Side-chain preferences of a minibinder against SdhE

The starting design is a 65-residue minibinder that lays two helices against the FAD assembly factor SdhE from Alphaproteobacteria.

Target sequence: MTVIPDSPDVVLRPKQKAVLFRAMRRTMSEVERIMQRFIAQELVHMDDVACDRFSELLNQSDADLWDWLTGIKTPPVSVNREDLHRLERYRRE

Starting sequence: MSEAELEREIRVSKRFMKAAERKHERKMRASPKNRRRLQIRFNLLYDAHEVYVRGLERELRRLRA

The predicted pose of the binder on its target:
Amino acid sequence: MTVIPDSPDVVLRPKQKAVLFRAMRRTMSEVERIMQRFIAQELVHMDDVACDRFSELLNQSDADLWDWLTGIKTPPVSVNREDLHRLERYRRE
Amino acid sequence: MSEAELEREIRVSKRFMKAAERKHERKMRASPKNRRRLQIRFNLLYDAHEVYVRGLERELRRLRA
């Protein structure tokens, strides 16, 4: 399951690397686990447009992300709902 | 991003990586059987951090020019 790239042959583009770092820079372990799963499955398939768009979601606080992913709060209209929904898929084990 | 936001983002990122490095060292000592896997994953994170921060530093220099 944890298929974060662990081969020295993995090559990521700069925007993918930025997404990887920002996704891993979390302060809540619950959010960190969701991000690890997302990155393992999605990062290698993300083009630069998707990376830039997802980066906006990654700029949100872990508390806000968690509240939105669990349904405690409704995300603001400025938050991309499709990207949030894709991330929510990885909340369940 | 503003100059102040770039400066803050660089500081936060460097602080995070120092903590991540210490965590990596602890994991390496605690789990000798996993050392290769742990090293590969940390190297990937470290490389991603360097690319991200270098980009921010480049933008900061551009704004200050």

Both helices meet target F21. Helix 1 also reaches target R22 and R25, while helix 2 runs from the target's N-terminal loop, at I4 to P8, onto the target helix bearing K17. All structures and binding outcomes here come from computation on predicted interfaces, not from measurement. Each candidate is made from, and compared with, the best design so far, called the reference. Residues belong to the binder unless assigned to the target.

The candidate with S13N is predicted to bind far more weakly than the reference. S13, in helix 1, rests against target F21 and hydrogen-bonds to target R25. Asparagine may be too long for that arrangement, although the candidate has no reliable pose to confirm this.

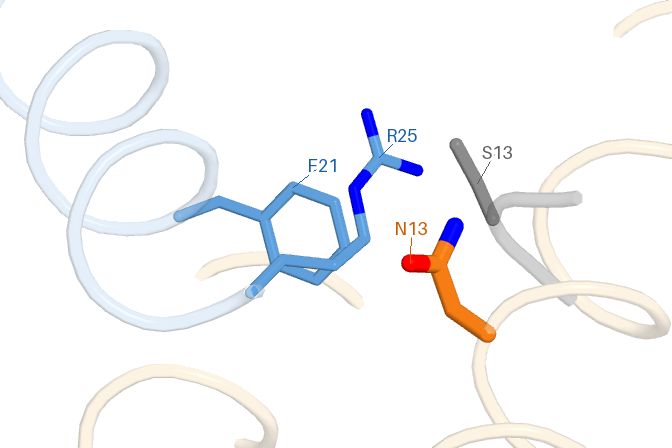
S13N beside target F21 and R25, with the old side chain gray, the new one orange and target residues blue. Dashes in these pictures mark polar contacts in a single prediction; a bond that most other predictions lack is treated as absent in the text.

With F16I/R37M, the binder likely ranks far below the reference. The pair removes an aromatic ring from target F21 and R25 and a helix 2 salt bridge to target D6. Either loss could explain why no convincing complex emerges.

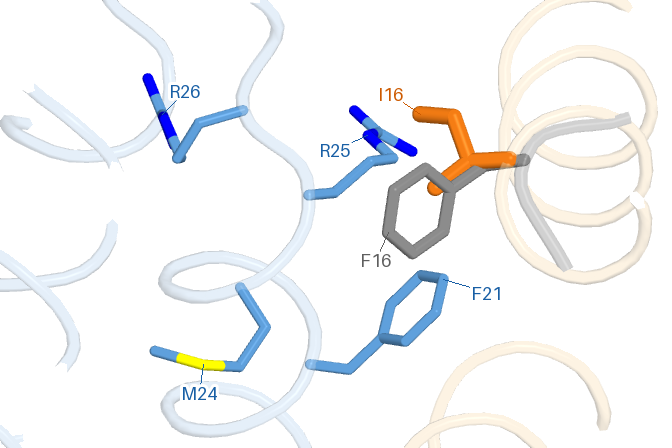
F16I near target F21 and R25, overlaid on the earlier pose.

The computed verdict on R41S is strongly detrimental. R41, in helix 2, lies against target I4. In this background, shortening it may leave the target's loop poorly supported, and the binder's placement becomes uncertain.

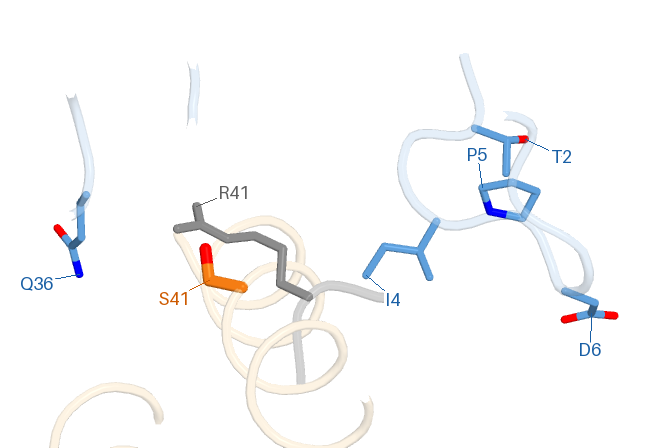
R41S beside target I4, P5 and D6.

With H49Q present, the binder's hold is expected to loosen. H49, in helix 2, touches target F21, and glutamine yields no dependable pose. A flat ring may suit the phenylalanine better than a flexible amide does.

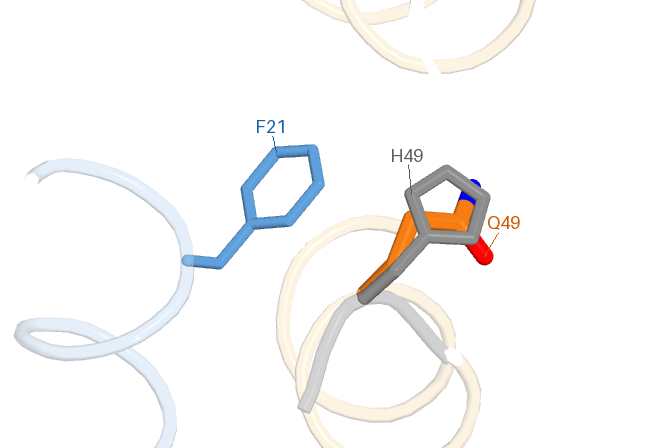
H49Q beside target F21.

The L44M/A48G candidate is a far stronger predicted binder than the reference. In helix 2, L44 touches only target P5, whereas the longer, flexible methionine reaches target I4, P5, L12, K17 and L20, a largely hydrophobic patch. A48 sits against target K17, L20 and F21, while glycine only grazes that helix. Nearby, V51 trades target K17 for target A18, which Y52 releases. Methionine may fill the patch while glycine relieves crowding, but their contributions cannot be separated. Both are carried forward.

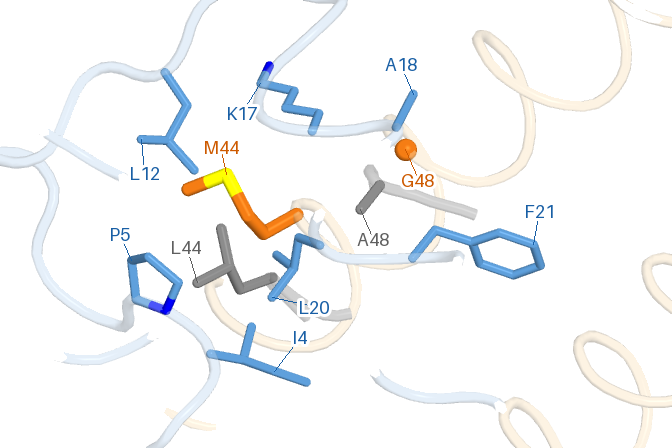
L44M/A48G among target I4, P5, L12, K17, L20 and F21.

D47Y likely places the binder well below the new reference. D47, in helix 2, forms a salt bridge with target K17. Tyrosine cancels that charge pairing and adds bulk, which may be why no clear binding mode remains.

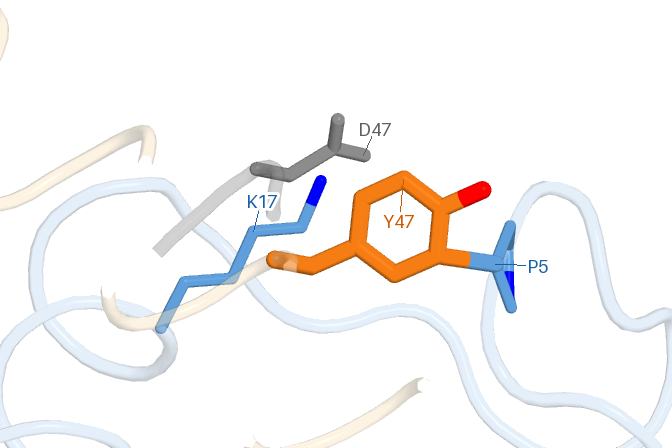
D47Y beside target P5 and K17.

L45I/G48Y is modelled as highly detrimental. L45 contacts target F21 and M24, and G48 skims target K17, A18 and F21. A tyrosine there could force the helices apart, though isoleucine's different branching may also matter. The resulting pose is unreliable.

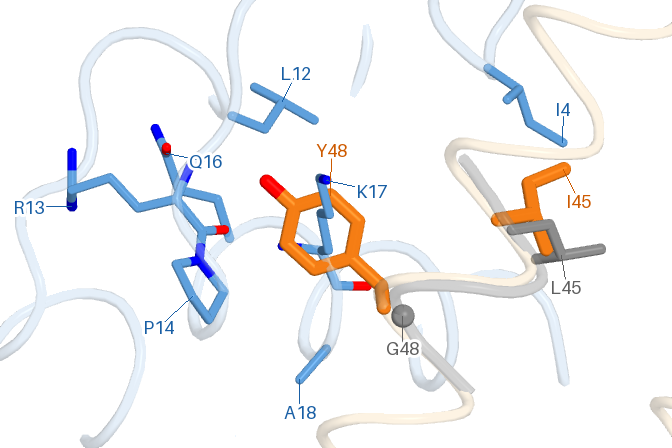
L45I/G48Y near target I4, K17 and A18, overlaid on the earlier pose.

Given H49D, the binder's grip is predicted to slacken greatly. Aspartate puts a negative charge where a ring meets target F21, and the binder finds no settled position. As with glutamine, losing the ring is a plausible cause.

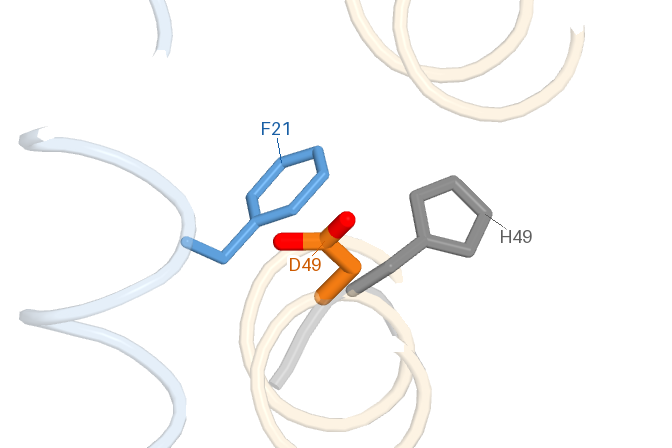
H49D near target F21, overlaid on the earlier pose.

The candidate with F16W is expected to bind much more weakly than the reference. Phenylalanine contacts target F21 and R25, while tryptophan contacts target M24 and R25. V12 also loses target R25, and M44 loses target K17 and L20. The larger ring appears to fit only by giving up target F21 and disturbing the surrounding packing.

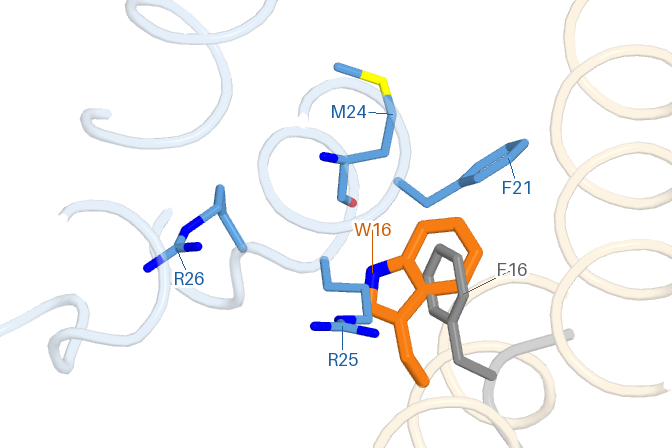
F16W beside target F21, M24 and R25.

With R41F/G48K, the binder's predicted rank falls sharply. In this reference, R41 touches target I4 and forms a salt bridge with target D6. Phenylalanine cannot make that bridge, and lysine may crowd the target helix. Without a trustworthy pose, neither can be singled out.

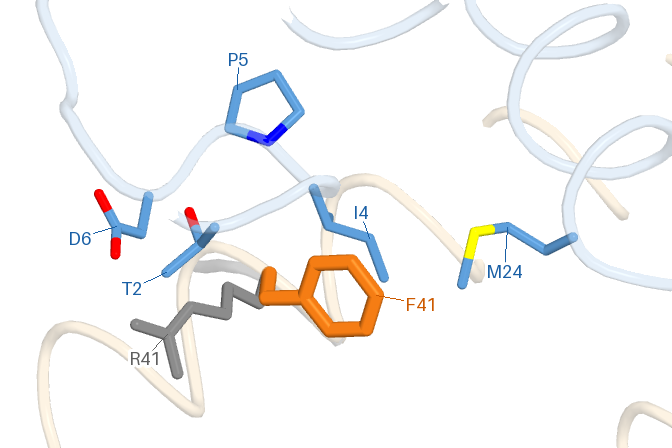
R41F near target I4 and D6, overlaid on the earlier pose.

The computation finds S13Y/Y52D very harmful. It exchanges the small serine that bonds to target R25 for a bulky ring, and strips away the helix 2 ring lying against target F21 and R22. Both changes could unsettle the packing around target F21, and the complex is poorly defined.

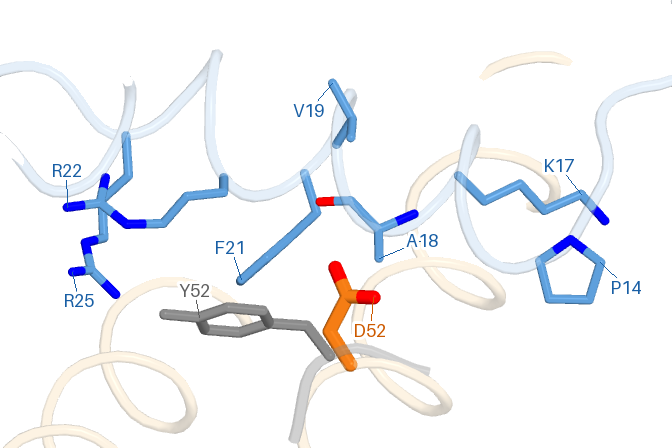
Y52D near target F21 and R22, overlaid on the earlier pose.

With M17R/Y52P present, the hold is expected to loosen markedly. Both original side chains touch target F21. Arginine brings charge to that nonpolar contact, while proline removes a ring and tends to break helices. No credible pose is found.

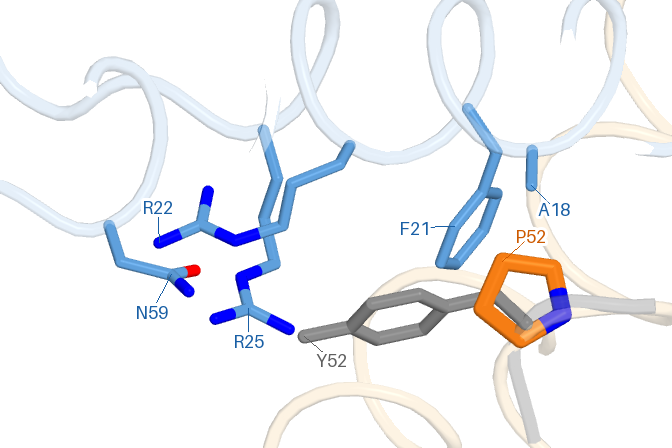
Y52P near target F21 and R22, overlaid on the earlier pose.

R41S, now on the L44M/A48G background, gives a stronger predicted binder than the reference. Serine gives up the salt bridge to target D6 but still touches target I4 and D6, and it hydrogen-bonds to the backbone of target I4. M44 loses target K17 and L20. Since the same replacement fares badly in the starting design, L44M/A48G may seat the helix so that a short hydroxyl side chain can reach the loop. S41 joins the reference.

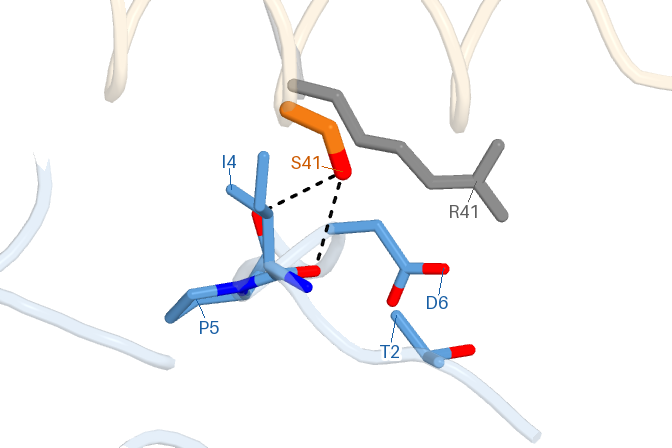
R41S beside target T2, I4, P5 and D6.

With E9N/F16K, the binder likely ranks far beneath the reference. E9, in helix 1, pairs with target R25, and F16 now lies against target F21, M24 and R25. Removing an acid and exchanging a ring for lysine probably suits this positively charged patch poorly, and the placement is unresolved.

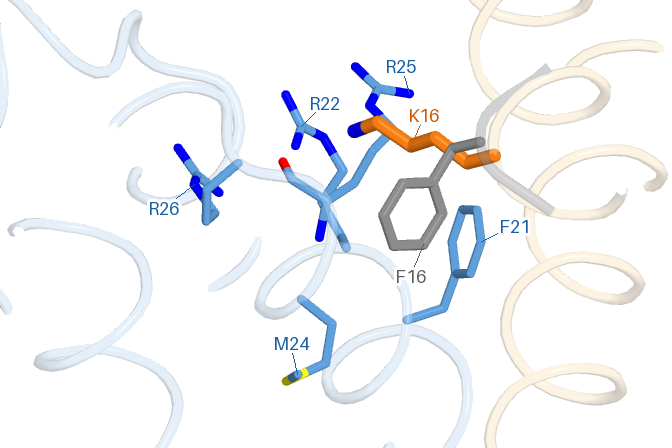
F16K near target F21, M24 and R25, overlaid on the earlier pose.

The computed verdict on E9D/R36Q is beneficial. Aspartate keeps the salt bridge to target R25 with a shorter side chain. In helix 2, R36 only brushes target P8, and glutamine makes no lasting contact. These contacts do not explain the gain or show which replacement supplies it. Both are retained.

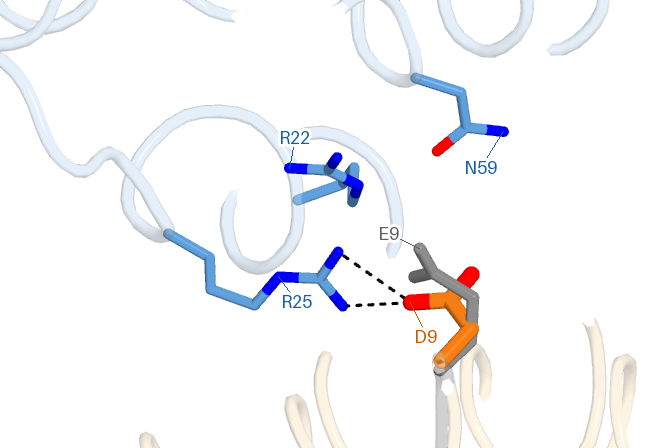
E9D beside target R22, R25 and N59.

Given I40L/G48I, the modelled grip weakens greatly. I40 fits along target D6, S7 and P8, and leucine would reshape that contact. Isoleucine at 48 adds branched bulk facing the target helix. Crowding is plausible, but the pose is too uncertain to show it.

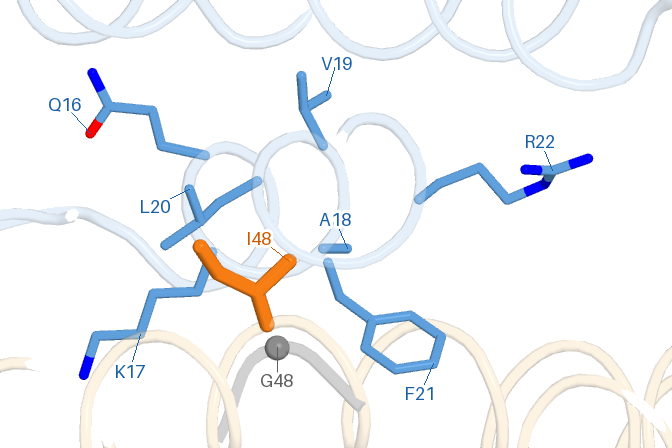
G48I near target K17, A18 and F21, overlaid on the earlier pose.

The M17V/H49T candidate is a far weaker predicted binder than the reference. M17 and H49 approach target F21 from different helices. Their shorter, β-branched substitutes may fail to reach it and are less suited to helices. No well-defined complex results.

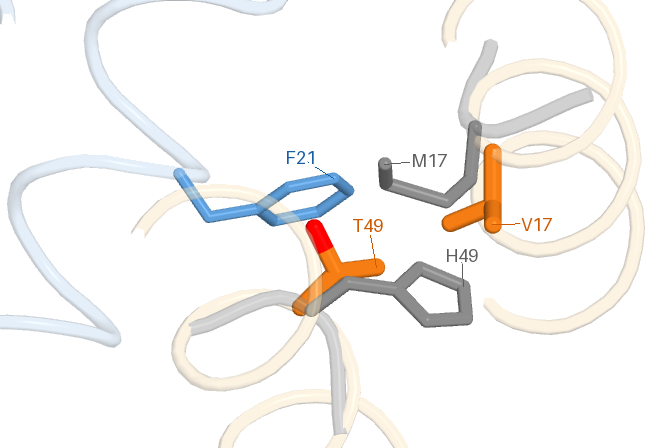
M17V/H49T near target F21, overlaid on the earlier pose.

R37P/G48A likely puts the binder far below the reference. Proline removes the salt bridge from position 37 to target D6 and may distort helix 2, while alanine restores a methyl group facing the target helix. The pose is doubtful, and the pair cannot show whether alanine alone is harmful.

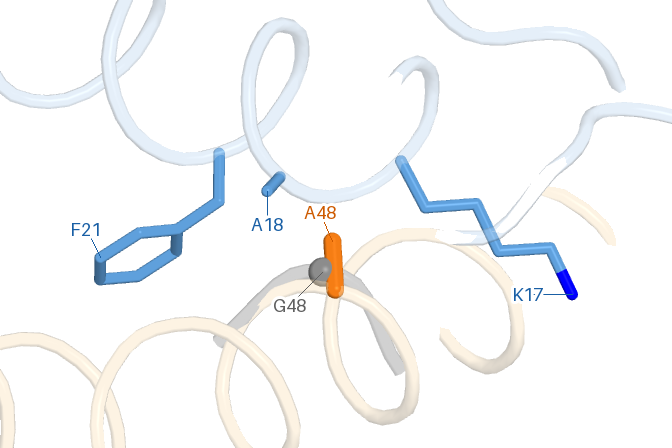
G48A near target K17, A18 and F21, overlaid on the earlier pose.

With F16Y present, the hold is predicted to loosen severely. Tyrosine adds just a hydroxyl to the ring that meets target F21, M24 and R25, yet no reliable pose survives. Together with the tryptophan result, this suggests a site closely fitted to phenylalanine.

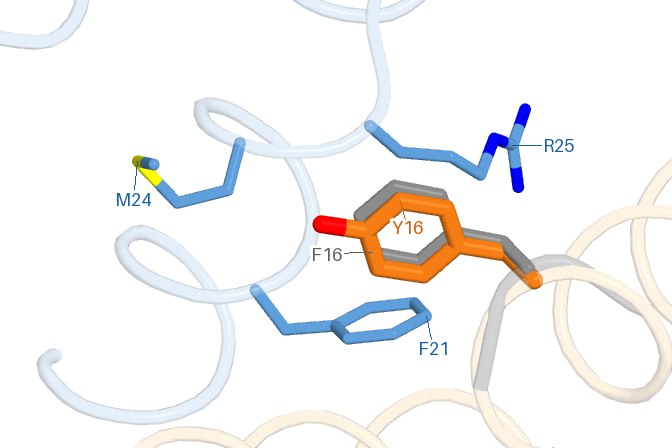
F16Y beside target F21, M24 and R25.

The best design overall carries E9D/R36Q/R41S/L44M/A48G. It is predicted to bind far better than the starting design, with a confidently modelled interface.

Final sequence: MSEAELERDIRVSKRFMKAAERKHERKMRASPKNRQRLQISFNMLYDGHEVYVRGLERELRRLRA

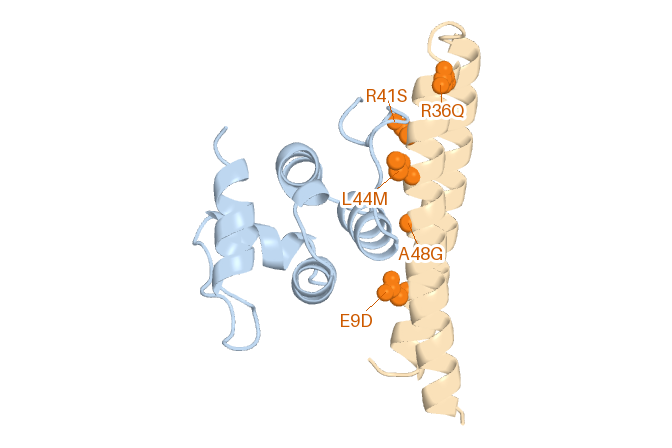
The final complex, with the target pale blue, the binder pale orange and side chains that differ from the start as orange spheres.

For this target, the predictions favor a binder that surrounds target F21 with S13, F16, M17, L45, H49 and Y52. Single replacements support a small hydrogen-bonding serine at 13, phenylalanine at 16 and the histidine ring at 49. Complementary charges flank this core, with an acid at 9 for target R25, R37 for target D6 and D47 for target K17. In the final model, Y52 also hydrogen-bonds to target R22 and N59.

Along helix 2, the favored arrangement keeps nonpolar I40 on the target's loop and V51 against target P14 and A18. It combines M44, which ends up against target L12, with glycine at 48, and in that setting a serine at 41 bonds to the loop's backbone. The predictions discourage larger rings at 16, glutamine or aspartate at 49, and tyrosine in place of the acid at 47. Bulk at 48 and proline within helix 2 also look unfavorable, though that evidence comes only from paired replacements.